Our target was a phage tail terminator protein from Lactobacillaceae: MDFPERLVAEIRKLNLPIKTRIGNVGTDESAGFYPMPGGQVITEFMDGMKEQQLNYEYVIKSKDQDKAGDQLWAVSNFIEELDEIPSLDGSYDFEEITITSKPAQSQADEQGFFYWVVDFSAQIITYKKK

Our starting point was a helical minibinder of 72 residues: GREERLRAVVAYFAAGPSMGDLIVTFDGLDSDSQKLLIRLYKEARDADRNEHMRTYYANTIRQLEQMHADSQ

In silico complex, binder last:
């Protein structure tokens, strides 16, 4: 299911200072998003079609708090307003993104990097494929 | 014991707290506890049939392994 790849392509259109990737942050200035638990199946059909909520967290690792905060709010506002994120292989249909936890900063690590996070949920319909 | 408490940590973070909170918790563990926590995350990954959850666990394991390696 190619939803993460389609979402990262949309986010990258913003040309933000710290490039977004799928997955956790690296050893230096970086940003990404990854799956989080706690989602739910809204409807499941006999043929394996599911309407469900998948939880994600978007993270920015940076020593520059202003840059990270500005980027986090830009990403948050952008993804909340997305109407379409079409699949390239037909594995899902997109319905909406909801921000489930507003942007917040975590504590710095021992090297002085701050981790700015926002949590979101994607409501999608997935299809059983061979 | 230690293993029981660290299993509770896995369950706690599987309920939704952020990666930043996990990083702080992990960084505060001694080396043996870090190794054990990583093993418990691998066990949780291998036991879960949900694809989204398996990806969550794999991503978390990768992060924790990098941190443990950096601390050696």
């Amino acid at each position: 299911m190619d939803f993460p790849e389609r979402l990262v392509a949309e986010i990258r259109k913003l040309n933000l200072p710290i490039k977004t990737r799928i997955g956790n942050v690296g050893t230096d200035e970086s940003a990404g998003f990854y799956p989080m638990p706690g989602g739910q199946v809204i409807t499941e059909f006999m043929d394996g079609m599911k309407e469900q909520q998948l939880n994600y967290e978007y993270v920015i690792k940076s020593k520059d708090q202003d840059k990270a905060g500005d980027q986090l709010w830009a990403v948050s506002n952008f993804i909340e307003e997305l109407d379409e994120i079409p699949s390239l292989d037909g594995s899902y249909d997109f319905e909406e993104i909801t921000i489930t936890s507003k942007p917040a900063q975590s504590q710095a690590d021992e090297q002085g990097f701050f981790y700015w996070v926002v949590d979101f949920s994607a409501q999608i319909i997935t299809y059983k494929k061979k | 014991g230690r293993e029981e408490r660290l299993r509770a940590v896995v369950a706690y973070f599987a309920a939704g707290p952020s990666m930043g909170d996990l990083i702080v918790t992990f960084d505060g563990l001694d080396s043996d506890s870090q190794k054990l926590l990583i093993r418990l995350y691998k066990e949780a990954r291998d036991a879960d049939r949900n694809e989204h959850m398996r990806t969550y666990y794999a991503n978390t394991i990768r992060q924790l392994e990098q941190m443990h390696a950096d601390s050696q």

The site was a stretch of strands and adjoining loops. From binder helix 2, M19 lay against target Y34, and I23 against target Y115. From helix 4, H52, M53, T55 and Y56 gathered around target P35, M36 and P37, while N59 and Q63 reached target N24. Every structure and binding effect here was computed, and none was measured.

Each design was made from the best so far, which I'll call the baseline. We began with the replacement H52N, and predicted binding was impaired. The histidine had touched P35, L54 and the target's own Y56, and hydrogen-bonded to the target backbone at M36 and N55. With asparagine, the binder could not be placed reliably. Perhaps the shorter side chain could not span those partners in this pose.

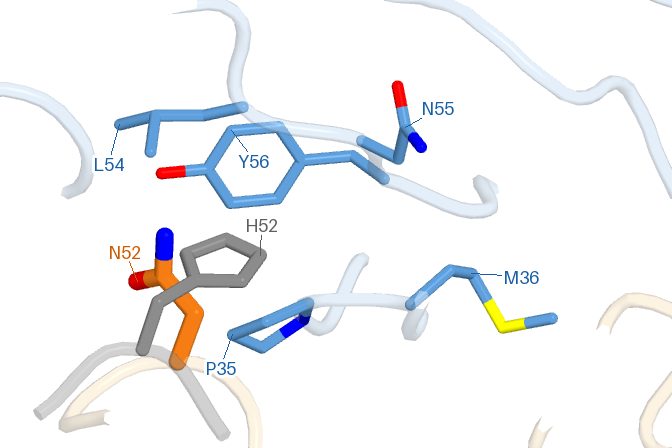
Binder H52N, with the old side chain in gray, the new in orange, and target P35, M36, L54, N55 and Y56 in blue. Only one of the repeated predictions is pictured each time, with dashes for its possible hydrogen bonds; some don't hold up in repeat predictions, and the text doesn't count them.

Y56E, it seemed, left modelled affinity lower. The binder's tyrosine had covered target P35, M36 and P37, and glutamate gave no trustworthy pose. A charge was probably a poor match for that nonpolar patch.

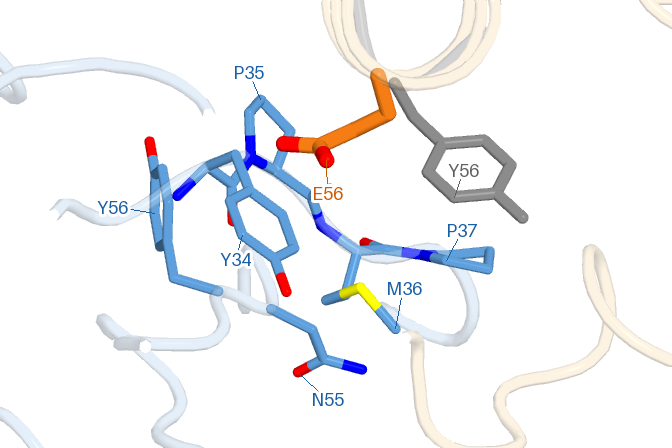
Binder Y56E, laid onto the earlier pose, near target P35, M36 and P37.

R5E appeared to leave predicted affinity intact. Neither side chain at this helix 1 position kept contact with the target. Binder N59 lost its hydrogen bond to the backbone of target N24 at no evident cost, and the starting design remained our baseline.

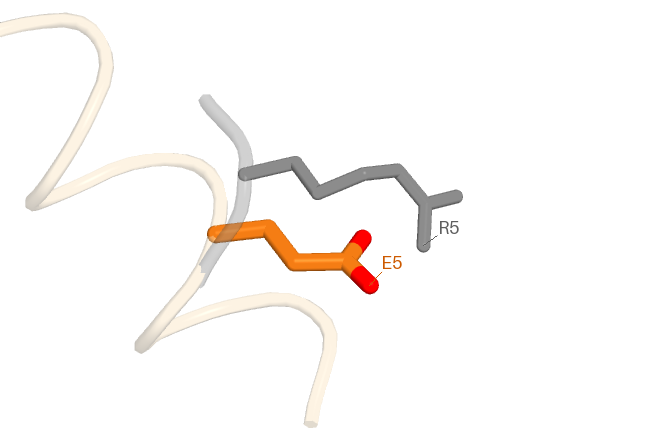
Binder R5E, with no target residue near enough to draw.

For computed binding, G20N was highly beneficial. Glycine, in helix 2, had only grazed target S106, whereas asparagine nestled against it and formed a hydrogen bond. Adding a side chain plausibly put unused space to work. This became the baseline.

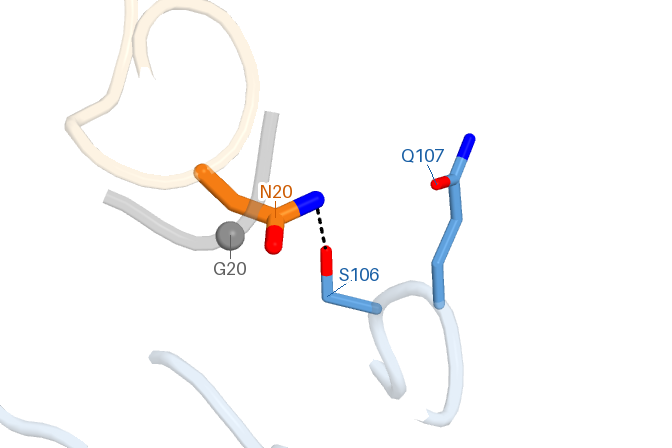
Binder G20N beside target S106 and Q107.

For N59S, the prediction was a loss of affinity. The helix 4 asparagine had hydrogen-bonded with target N24 and leaned on Y34; serine rested on target P35 instead. Binder Y56 picked up target M36, while binder H52 let go of target Y56. In this pose, the links to N24 may have been worth more than the new packing.

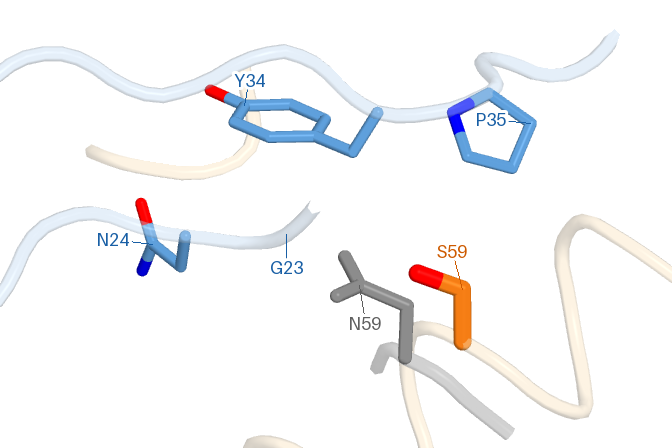
Binder N59S among target G23, N24, Y34 and P35.

The binder was then changed by S18N/M19Q, and predicted binding was severely impaired. S18, in a loop, had just brushed target M36 and E57. M19 had packed against target Y34, with its backbone hydrogen-bonded to E57. No dependable pose emerged. A polar amide may suit that aromatic ring less well than methionine, though the two replacements were not separated.

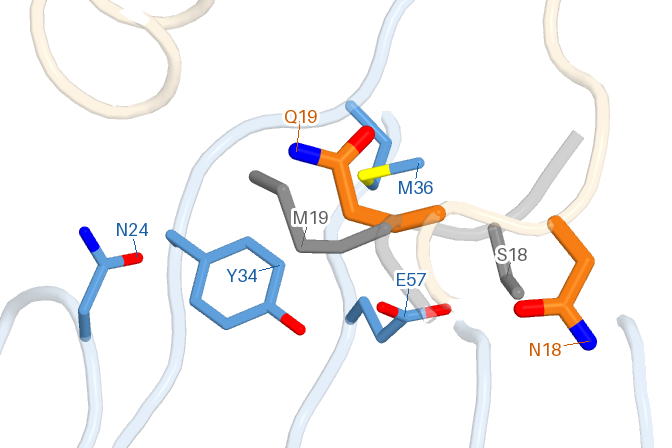
Binder S18N/M19Q, laid onto the earlier pose, near target N24, Y34, M36 and E57.

It seemed that F13I/M19Y left computed affinity far lower. F13, in helix 1, had made only glancing contact with target P37, and the new design found no convincing placement. Tyrosine might have been too bulky for methionine's place against target Y34, but losing F13 could also have disturbed the binder's fold.

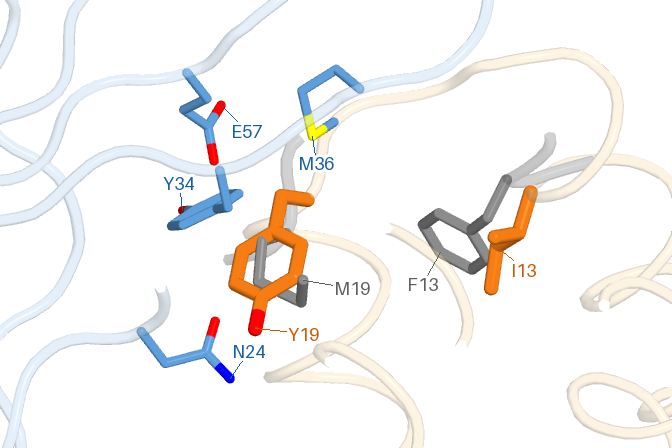
Binder F13I/M19Y, overlaid on the earlier pose, with target N24, Y34, M36 and E57.

H52N, now on the baseline carrying N20, appeared to diminish predicted affinity sharply. Histidine had still held target P35, L54 and Y56 and the backbone of M36 and N55, and without it the pose was again uncertain. The gain in helix 2 evidently could not compensate.

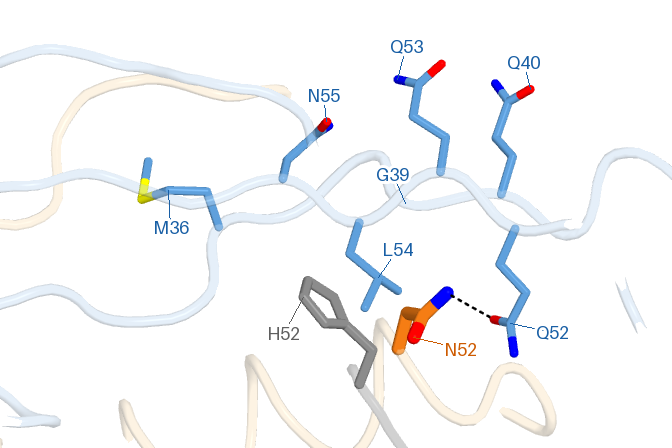
Binder H52N near target M36, Q52, L54 and N55.

For modelled binding, V9I/D70E was inconsequential. These conservative replacements, in helices 1 and 4, involved no lasting target contact before or after, and we did not carry them forward.

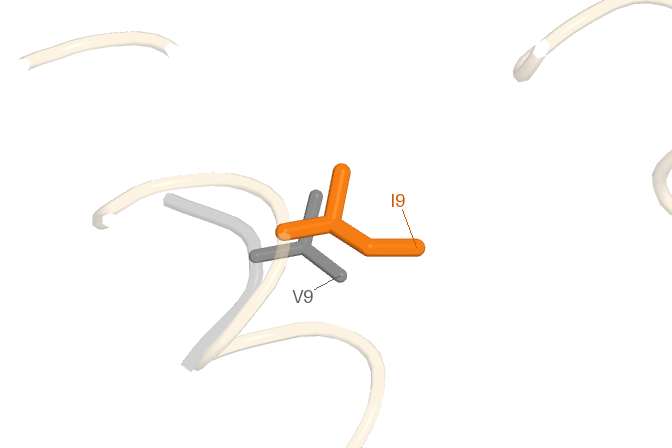
Binder V9I, with no target residue within drawing distance.

For S18T/Y56F, the prediction was a large loss of affinity. Binder Y56 had lain against target P35 and P37, and the new complex could not be modelled with confidence. Phenylalanine keeps the ring, so the missing hydroxyl or the branched threonine in the loop might have mattered. The contacts did not settle it.

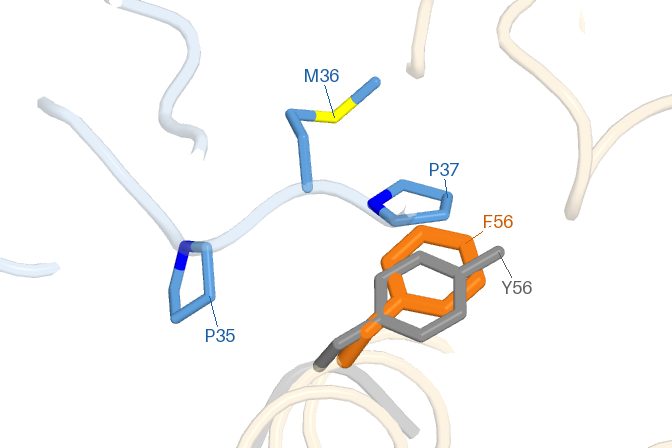
Binder Y56F beside target P35, M36 and P37.

With E51M/Y56I, what followed for predicted binding was severe impairment. E51, in helix 4, had scarcely reached target M1, and no reliable pose remained. Isoleucine probably could not cover the target's prolines as a flat ring could, although E51M may have shared the blame.

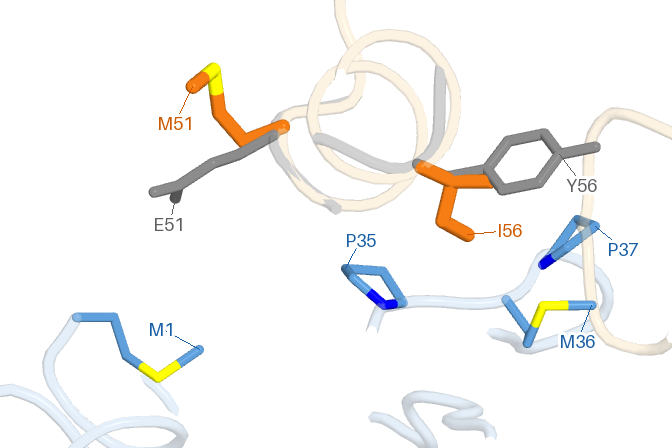
Binder E51M/Y56I, laid onto the earlier pose, with target M1, P35, M36 and P37.

H52Y, it seemed, left expected affinity far lower. Histidine's packing and hydrogen bonds gave way to an unresolved pose. An aromatic ring alone was apparently insufficient here; tyrosine is longer and places its polar group differently.

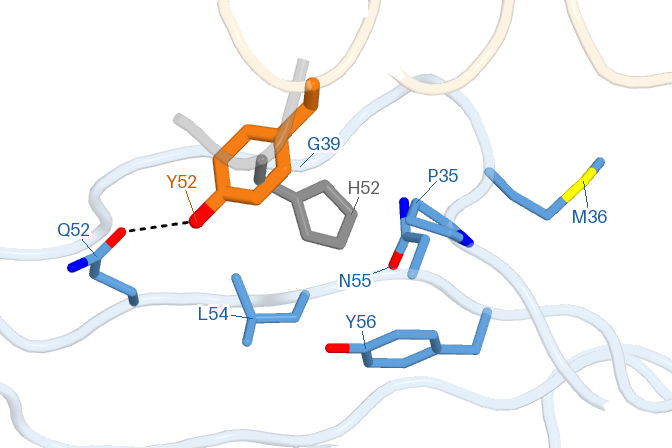
Binder H52Y among target P35, M36, L54, N55 and Y56.

P17G/N20A appeared to enhance predicted affinity, and it became the baseline. Loop position 17 skimmed target M36 both before and after. Position 20 gave up target S106, with alanine instead touching Y115 and hydrogen-bonding through its backbone to E57. The whole pose shifted: binder S18 now bonded to target E57, binder D21 took over target S106, and binder I23 regained target Y115. Meanwhile, binder H52 left target P35, M36 and L54. A more flexible loop and a compact side chain may have let helix 2 seat better, but neither replacement can take the credit alone.

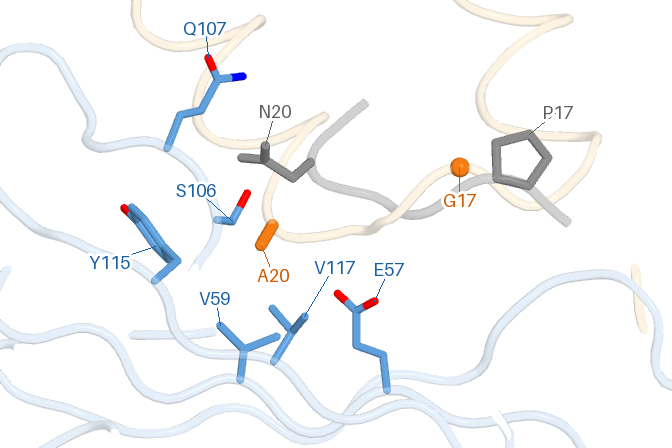
Binder P17G/N20A with target E57, S106 and Y115.

For computed binding, D27I/Y56E was very harmful. D27, in helix 2, had sat close to the like charges of target D109 and E110, yet it also touched D109 and hydrogen-bonded to the E110 backbone. The design had no credible pose. Any relief of repulsion was presumably outweighed by losing that bond or the tyrosine on target M36 and P37. Recall that Y56E had already fared worse alone.

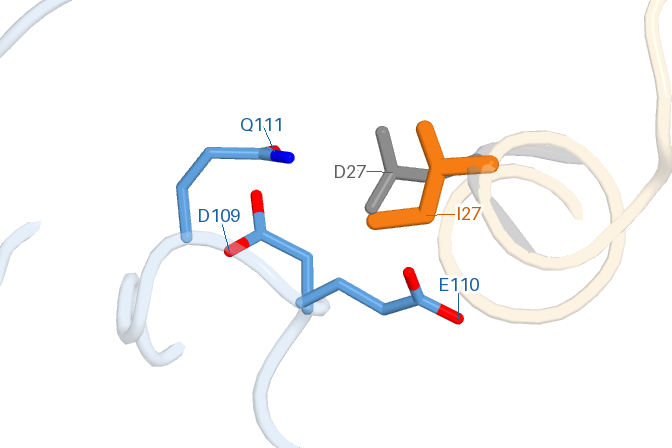
Binder D27I, overlaid on the earlier pose, near target D109, E110 and Q111.

For A20N/D21N, the predicted outcome was a loss of affinity. N20 now only brushed target S106 and Q107, and N21 lost aspartate's bond to S106. The pose moved, detaching binder S18 and M19 from target E57, and binder I23 from target Y115. Binder H52 returned to target P35 and M36, and binder E51 bonded to the backbone of target M1, apparently too little in exchange. Asparagine's value at position 20 seemed to depend on its neighbours and on what it replaced.

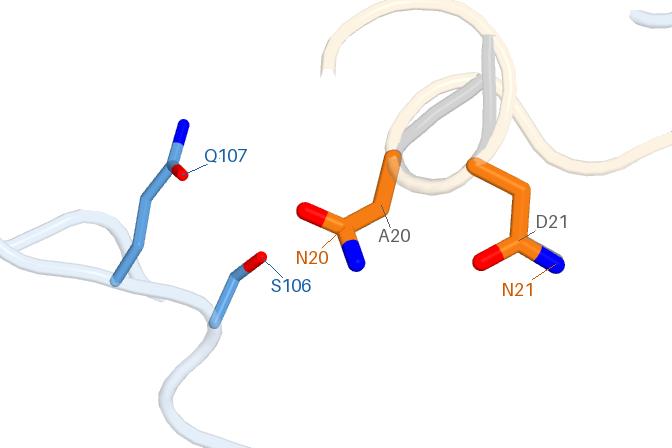
Binder A20N/D21N, with the old binder laid onto the new pose, near target S106 and Q107.

The binder was changed by Q63K, and modelled binding suffered greatly. This helix 4 glutamine had rested against target N24 and Y34, hydrogen-bonding to Y34 and the V25 backbone. Lysine left the placement in doubt. An amide both donates and accepts hydrogen bonds, whereas lysine only donates and adds a charge, which may explain the loss.

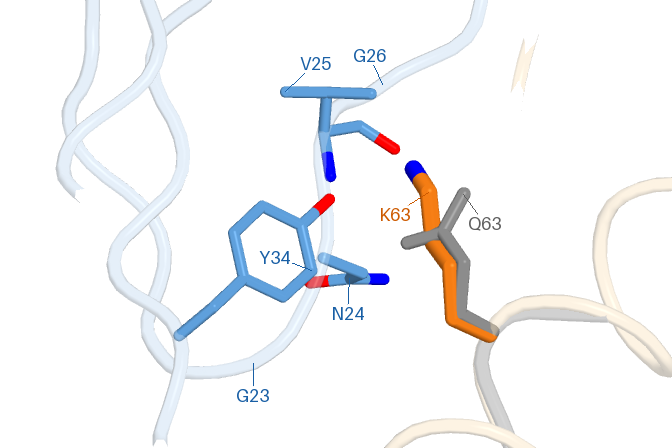
Binder Q63K, laid onto the earlier pose, near target N24, V25 and Y34.

It seemed that D27R/Y56S left predicted affinity far lower. Arginine could in principle complement target D109 and E110, but there was no secure pose in which to see it. Serine would leave target M36 and P37 largely uncovered, a likely cost, so the effect of D27R itself stayed unknown.

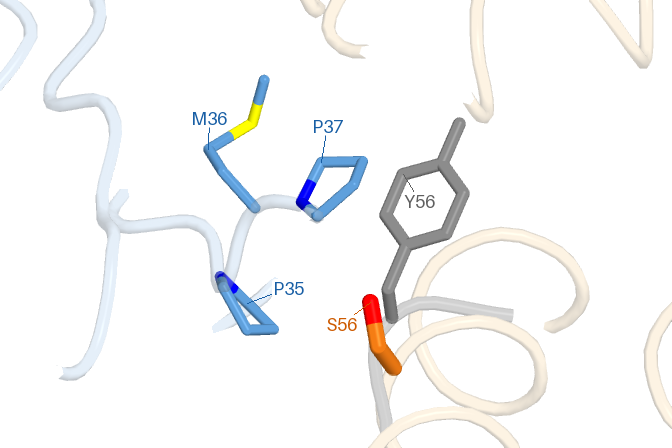
Binder Y56S, overlaid on the earlier pose, with target P35, M36 and P37.

H52N/N59S appeared to enhance computed affinity, and both replacements were kept. Each had hurt earlier predictions, so what had changed? In the shifted baseline, H52 lay against target G39 and Q40 and hydrogen-bonded to Q52, a bond that asparagine preserved. N59 had already left target N24 for G23 and P35, and serine kept the P35 contact. The interactions that once seemed to make these replacements costly were thus already gone. That may explain why they were tolerated, though the contacts did not explain the gain.

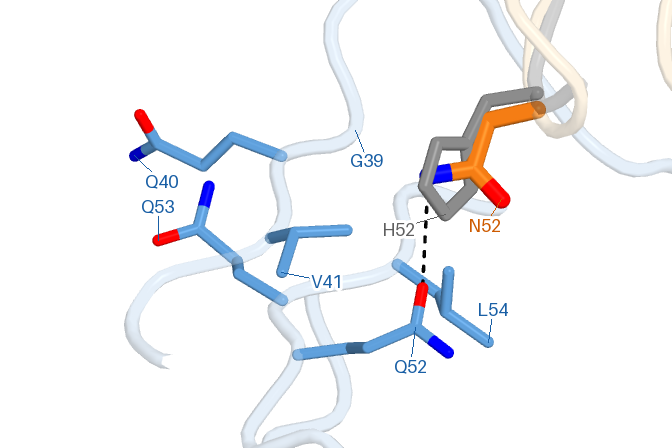
Binder H52N near target G39, Q40 and Q52.

That gave us the best design overall, P17G/G20A/H52N/N59S relative to the start, with far better predicted binding and a confidently modelled interface: GREERLRAVVAYFAAGGSMADLIVTFDGLDSDSQKLLIRLYKEARDADRNENMRTYYASTIRQLEQMHADSQ

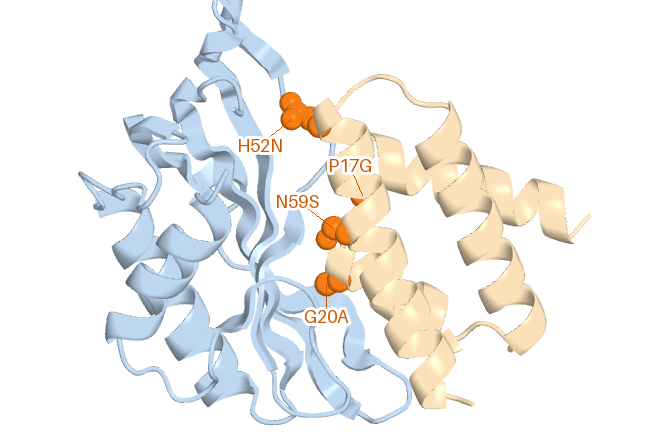
The final complex, with the target in pale blue, the binder in pale orange, and side chains differing from the start as orange spheres.

So what did this target want? Around binder helix 2, the predictions favored methionine at 19 against target Y34, and a compact alanine at 20 joining I23 and V24 on target Y115. Hydrogen bonds framed that packing, running from binder S18 and the backbone of 19 and 20 to target E57, and from binder D21 to target S106.

On helix 4, they favored tyrosine at 56 over target M36 and P37, flanked by binder M53 and T55, and glutamine at 63 for target Y34 and V25. Binder E51 formed a salt bridge with target K50. Positions 52 and 59 depended on the pose: histidine and asparagine suited the earlier one, while the smaller asparagine and serine, together, suited the later one.

The predictions argued against tyrosine at 52, lysine at 63, and every design that replaced binder M19 or Y56, although most of those carried a second replacement. And they favored revisiting a rejected replacement once the pose had moved.